Biochemist: The target is acyl carrier protein from Escherichia: MIQNDKVFTSICSIIAEAKGISQDDITPKTRLSSLGLDSLDFVELMVLCKREFAVNISSSFLSENKDISILQLCDYINTEVKAMSRNSS

The starting binder is a nanobody, numbered sequentially along its chain: QVQLQESGGGLVQAGGSLRLSCAASERLSSLGLVGWFRQAPGREREFLAQIRISSGSAYYAESVKDRTTISRDNAKNTVYLEMNNLNADDTGIYFCAALKILDKAGLEFEEYWGQGTQVTVSS

The predicted pose of the binder on its target:
């Protein structure tokens, strides 16, 4: 079911494009640290989330959590999306 | 401080093509990402395309990807946007923007924006 999540799909798509790998090589258990992401890749993810989901991922969160899985990152983003909904009144 | 200058805007016929240039005041290799956005009157700024300078890898907004190409020429310090099959909805101000990493450990970056170039699509 996670594979149908819009956040998961978007994150995997931009990583696959940036690193020249197949989206099939990225799973929910994949660690960010194993993908060879550099600082620009992380900034690109931050910008994507702001643009696509209106979520501002803090630079401190990413710099302190570079060893989390794709699933953990998606869960964080989805939690922030729900928090934005509650605060939008 | 990076300065970006867009050019190539103006009046174009519906069904025609848009060819924009974004000239950077420093070498493109010092920039991470360069992208194009547009803003129609009364609307929010819309992402169109971005290119990673180191690899040439491009990412496009779904709404325009079938008719849009972003490219770079490192020798000229310039990034280009081509868009075909224009219609009235493509009218707006087109902006070039760049991201430069300032601190890799802290993920600190700076955004630079051009002044924009007007594109008007006529029937």
């Amino acid at each position: 079911m996670i594979q149908n999540d819009k956040v998961f799909t978007s994150i995997c798509s931009i990583i696959a494009e940036a690193k020249g790998i197949s989206q099939d090589d990225i799973t929910p258990k994949t660690r960010l640290s194993s993908l060879g992401l550099d600082s620009l890749d992380f900034v690109e993810l931050m910008v994507l989330c702001k643009r696509e989901f209106a979520v501002n991922i803090s630079s401190s969160f990413l710099s302190e959590n570079k060893d989390i899985s794709i699933l953990q990152l998606c869960d964080y983003i989805n939690t922030e999306v729900k928090a934005m909904s509650r605060n939008s009144s | 401080q990076v300065q970006l200058q867009e050019s190539g805007g103006g009046l174009v016929q519906a069904g025609g093509s848009l060819r924009l240039s974004c000239a950077a005041s420093e070498r493109l290799s010092s920039l991470g990402l360069v992208g194009w956005f547009r803003q129609a009157p009364g609307r929010e700024r819309e992402f169109l395309a971005q290119i990673r300078i180191s690899s040439g890898s491009a990412y496009y907004a779904e709404s325009v990807k079938d008719r849009t190409t972003i490219s770079r020429d490192n020798a000229k310090n310039t990034v280009y946007l081509e868009m075909n099959n224009l219609n009235a909805d493509d009218t707006g101000i087109y902006f070039c923007a760049a991201l430069k990493i300032l601190d890799k450990a802290g993920l600190e970056f700076e955004e630079y924006w051009g002044q924009g170039t007007q594109v008007t699509v006529s029937s």

Structural biologist: Every structure and outcome here is computed, with designs judged by predicted interface scores rather than measured affinities.

Biochemist: What does F109L, in the binder's CDR3, do?

Structural biologist: It is a predicted loss. F109 rests against the target's V43 and M46, and the leucine mutant cannot be placed reliably. A smaller side chain probably covers this greasy helical surface less well than a ring.

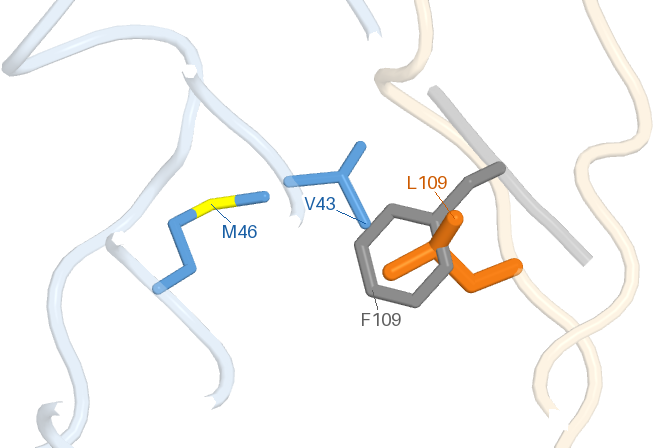
F109L beside target V43 and M46, with the old side chain gray, the new one orange and target residues blue. In every panel, a dashed line is a polar contact in that particular model; the discussion ignores those that don't recur across predictions.

Biochemist: And L107N with F109S?

Structural biologist: That pair is predicted to destabilize the complex greatly. Binder L107 lies against target S39, F42, S59, L62 and S63. With both it and F109 made polar, no dependable pose emerges, plausibly because the loop loses much of its hydrophobic grip.

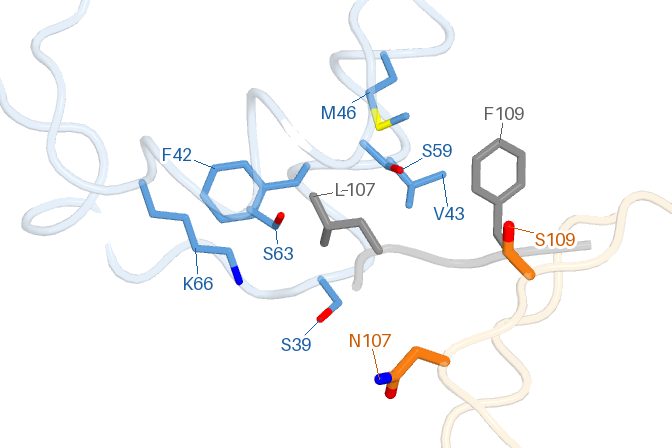
L107N and F109S, overlaid on the earlier pose, near target F42, V43 and M46.

Biochemist: How about L33K in CDR1 with K104N in CDR3?

Structural biologist: Together they are expected to hurt. L33 touches target L40 and E44, while K104 sits against target S39 and makes a backbone hydrogen bond with it. Lysine might seem to suit E44, but it also brings charge near L40. The mutant's pose is uncertain, and either swap could be responsible.

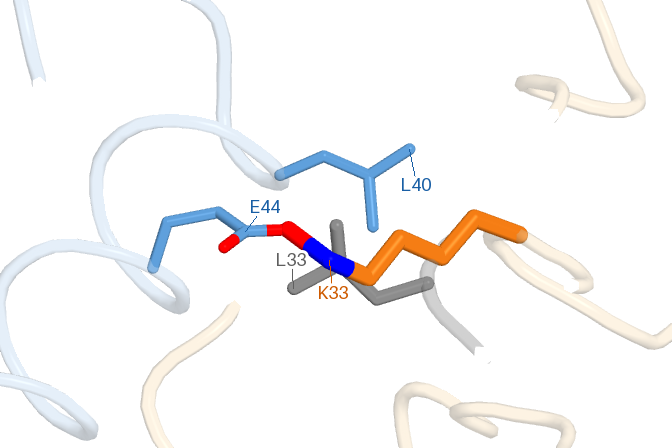
L33K beside target L40 and E44.

Biochemist: What about L99V and L107K, both in CDR3?

Structural biologist: This is a poorer predicted binder, with no trustworthy pose. Valine shortens the side chain that reaches target V47, and lysine puts a charge beside target F42 and L62. Either could weaken the nonpolar contact.

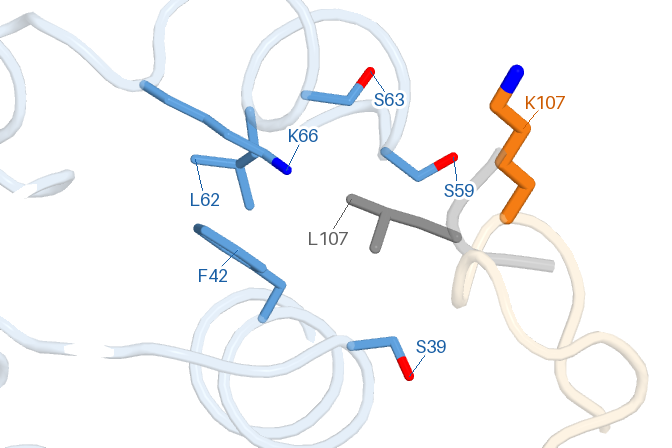
L107K near target S39, F42, S59 and L62.

Biochemist: And G106L alone?

Structural biologist: A predicted gain, so it becomes the running best. Glycine only grazes target S59, whereas L106 makes a backbone hydrogen bond with it. Replacing flexible glycine may steady the loop in a shape that allows that bond.

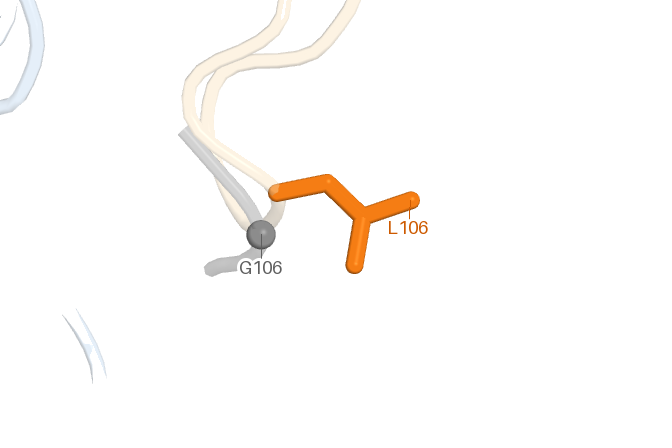
G106L, with no target residue near enough to be drawn.

Biochemist: On that background, how do S57G in CDR2 and F109V fare?

Structural biologist: The mutant is inferior by the score, and its placement is unreliable. Glycine removes the hydroxyl that bonds to the backbone of target E17. Valine removes the ring, which now lies on target V43 and V47. That echoes F109L, though the swaps aren't separated here.

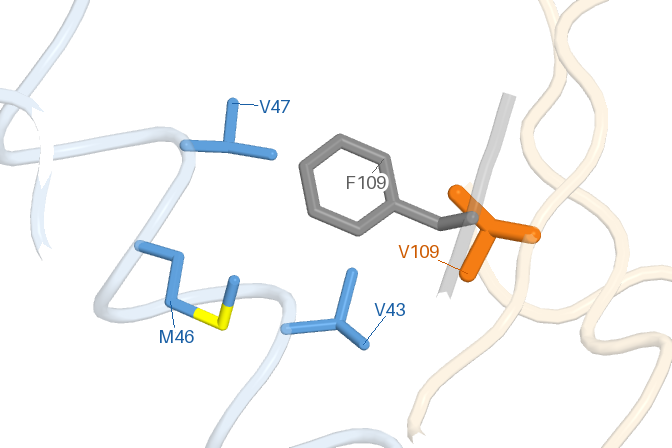
F109V near target V43, M46 and V47.

Biochemist: What happens with R52Y, L106R and L107F?

Structural biologist: A large predicted loss, without a convincing pose. R52, in CDR2, forms salt bridges with target D38, D41 and E44, which neutral tyrosine cannot replace. Phenylalanine may also crowd L107's site around target F42, V43 and M46. The part played by L106R can't be read from this mutant.

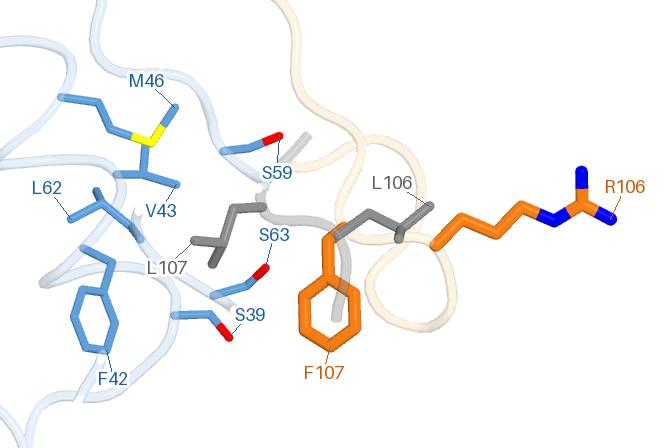
L107F and L106R, overlaid on the earlier pose, near target F42, M46 and S59.

Biochemist: And I101L with F109Y?

Structural biologist: These are predicted to stabilize the complex, and both enter the running best. Position 101, in CDR3, shifts from target L40 and V43 to S39 and L40. Tyrosine keeps an aromatic ring on target V43 and V47. Such similar contacts don't show why the pair helps, or which swap matters.

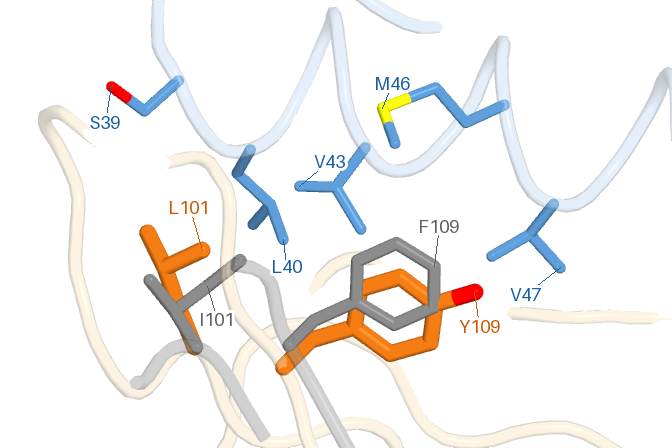
F109Y and I101L near target S39, L40, V43 and V47.

Biochemist: Suppose those are reversed, L101I and Y109F, and L106D is added?

Structural biologist: That is expected to hurt. I101 returns to target L40 and V43, F109 keeps tyrosine's partners, and D106 retains the backbone bond with S59, but binder L107 loses touch with V43. A negative charge may be unwelcome near this acidic target, though the reversals could also account for the result.

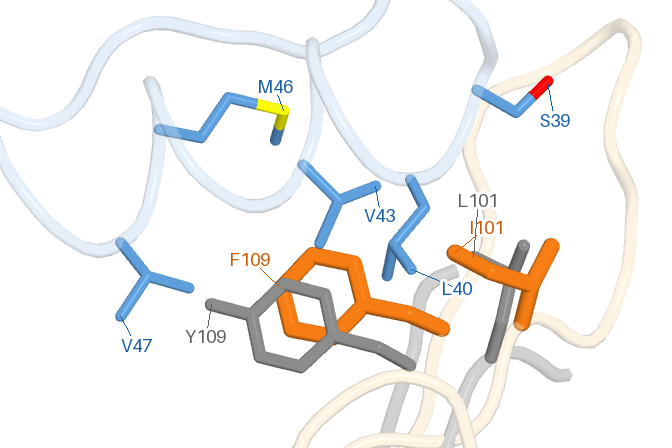
L101I and Y109F near target L40, V43 and V47.

Biochemist: What does L106R do by itself?

Structural biologist: The prediction is essentially unchanged, so the running best keeps leucine. Arginine preserves the backbone bond with target S59. That such different side chains perform alike suggests leucine's greasiness isn't what counts here. It also points toward R52Y or L107F as the trouble in their shared mutant.

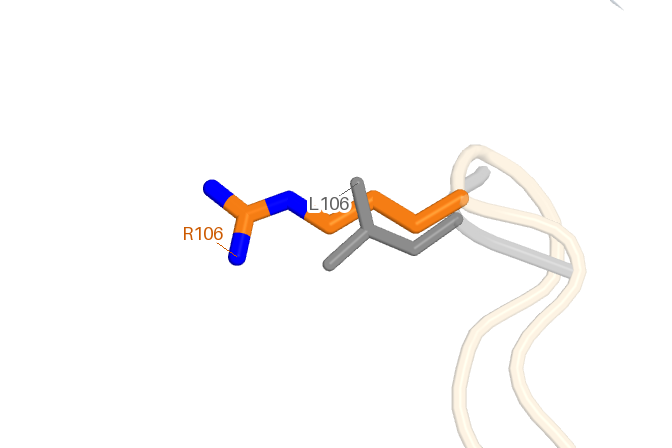
L106R, with no target residue within drawing range.

Biochemist: Further along CDR3, what of E110T and E111F?

Structural biologist: The result is a better predicted binder and the new running best. Position 110 has no consistent contact before or after. E111 only brushes target V47, whereas F111 settles against it. The ring may extend the hydrophobic contact, and shedding negative charges may ease repulsion, but neither swap is tested alone.

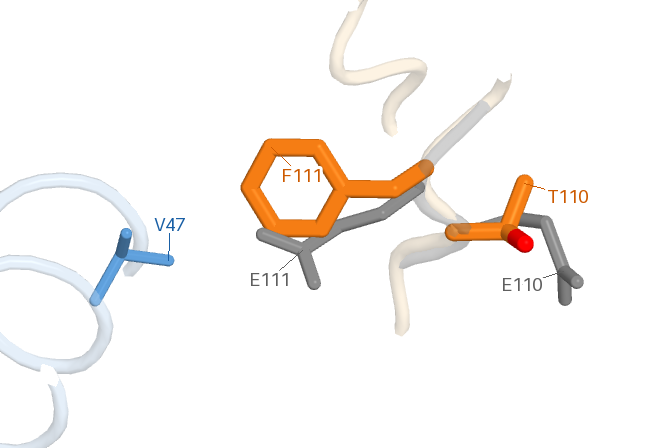
E111F and E110T, with target V47.

Biochemist: And I53G in CDR2, with L101I and L106R?

Structural biologist: This mutant is superior by the score, and all three swaps carry forward. L101 by now touches only target S39, while isoleucine reaches S39, L40 and V43. R106 keeps the bond with S59, and position 53 makes no lasting contact either way. Broader packing at 101 could contribute, but L101I also appeared in a losing mutant, so the credit stays open.

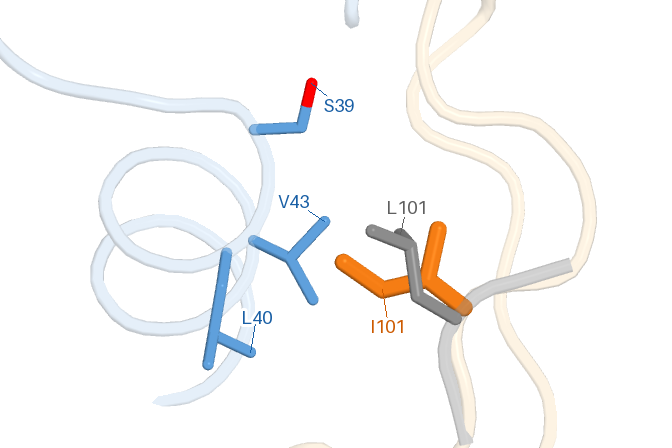
L101I beside target S39, L40 and V43.

Biochemist: How do S57Y, L107M and Y109L compare with that?

Structural biologist: They are expected to hurt badly. Y57 gains packing against target E17 and A18, which serine now only skims. But M107 holds just F42 and S59, giving up S39, V43 and M46. L109 loses V47 and merely grazes V43 and M46, and binder K104 stops packing against S39. The CDR3 losses seem to outweigh any benefit at 57.

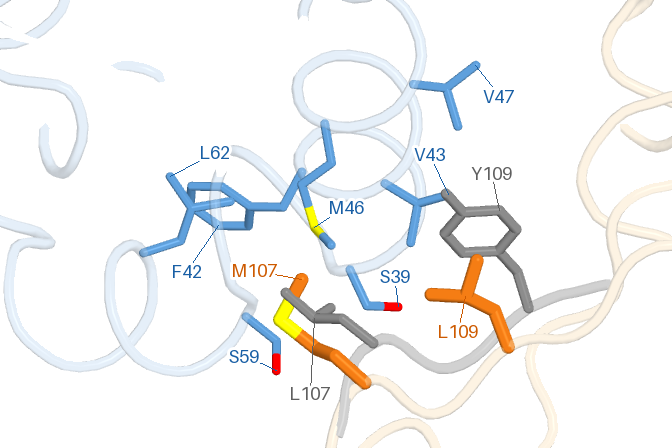
L107M and Y109L near target F42, V43, M46 and V47.

Biochemist: What about A58F in CDR2 with L107K?

Structural biologist: A far poorer predicted binder, which cannot be positioned with confidence. A58 scarcely reaches target E17, so it has little contact to lose, though a ring might clash. Lysine again replaces the leucine nestled against target F42, V43 and M46, making it the likelier culprit.

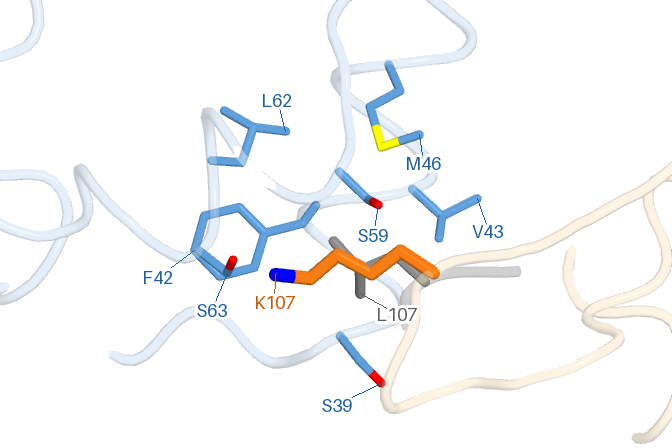
L107K near target F42, V43, M46 and S59.

Biochemist: And I101F with L107V, both still hydrophobic?

Structural biologist: They come out as a predicted loss. F101 keeps isoleucine's partners, target S39, L40 and V43. The shorter V107 retains V43, M46 and S59 but loses S39 and F42. Reach and shape at 107 appear to matter as well as greasiness, although the ring at 101 may share the blame.

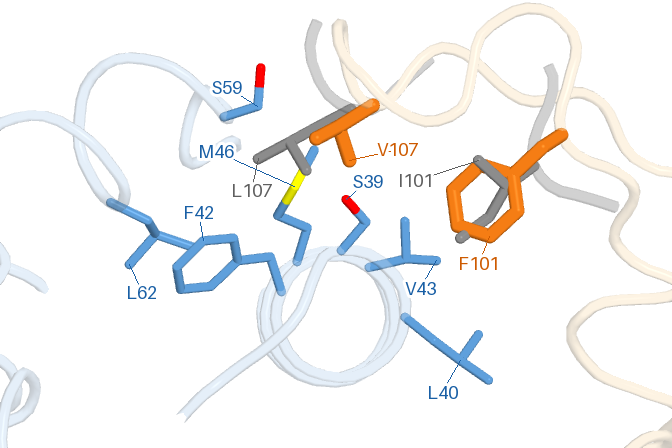
L107V and I101F near target S39, L40, F42 and V43.

Biochemist: What do S57A, Y59L and I101N do?

Structural biologist: They are predicted to destabilize the complex severely, leaving no credible pose. S57 has only a glancing contact to lose. Y59, in CDR2, spans target S13, I14 and L48, which leucine may cover poorly, and asparagine puts a polar group where I101 meets target L40 and V43. Those two changes are the likelier causes.

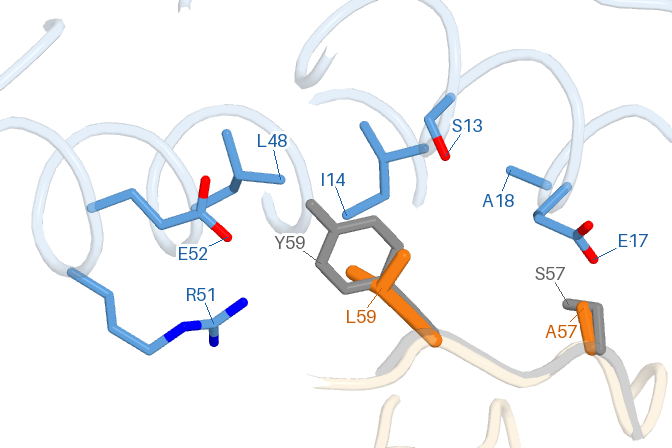
Y59L and S57A, overlaid on the earlier pose, near target I14, E17 and L48.

Biochemist: Which design comes out best overall?

Structural biologist: The one carrying I53G, G106R, F109Y, E110T and E111F, with position 101 back at isoleucine. It is a far better predicted binder than the start, and its interface is modelled with confidence: QVQLQESGGGLVQAGGSLRLSCAASERLSSLGLVGWFRQAPGREREFLAQIRGSSGSAYYAESVKDRTTISRDNAKNTVYLEMNNLNADDTGIYFCAALKILDKARLEYTFYWGQGTQVTVSS

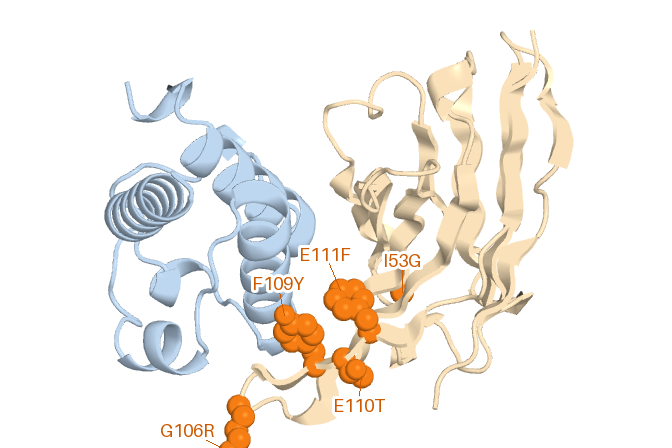
The final complex, with the target pale blue, the binder pale orange and side chains that differ from the start as orange spheres.

Biochemist: So what does this target want from a binder?

Structural biologist: The predictions favor hydrophobic CDR3 side chains along the target helix bearing L40, F42, V43, M46 and V47. That means leucine at 107, where every replacement appeared in a losing mutant, and an aromatic ring at 109. L99 and isoleucine or leucine at 101 add to the packing, and F111 extends it over V47.

Around that core, they favor keeping binder R52 for salt bridges with target D41 and E44, Y59 over target I14 and L48, and L33 against E44. Binder Q50 hydrogen-bonds to target E44 and R51, and framework F47 rests on R51, though neither was varied. K104 and position 106 make backbone bonds with target S39 and S59, and at 106 leucine or arginine does better than glycine appears to.

They argue against shrinking 107 or 109, putting polar or charged groups into the hydrophobic core, and removing the charge at 52. Extra acidic residues in CDR3 also look unhelpful. Most of these preferences are inferred from combined swaps, so they are less certain than the single-swap results at 106 and 109.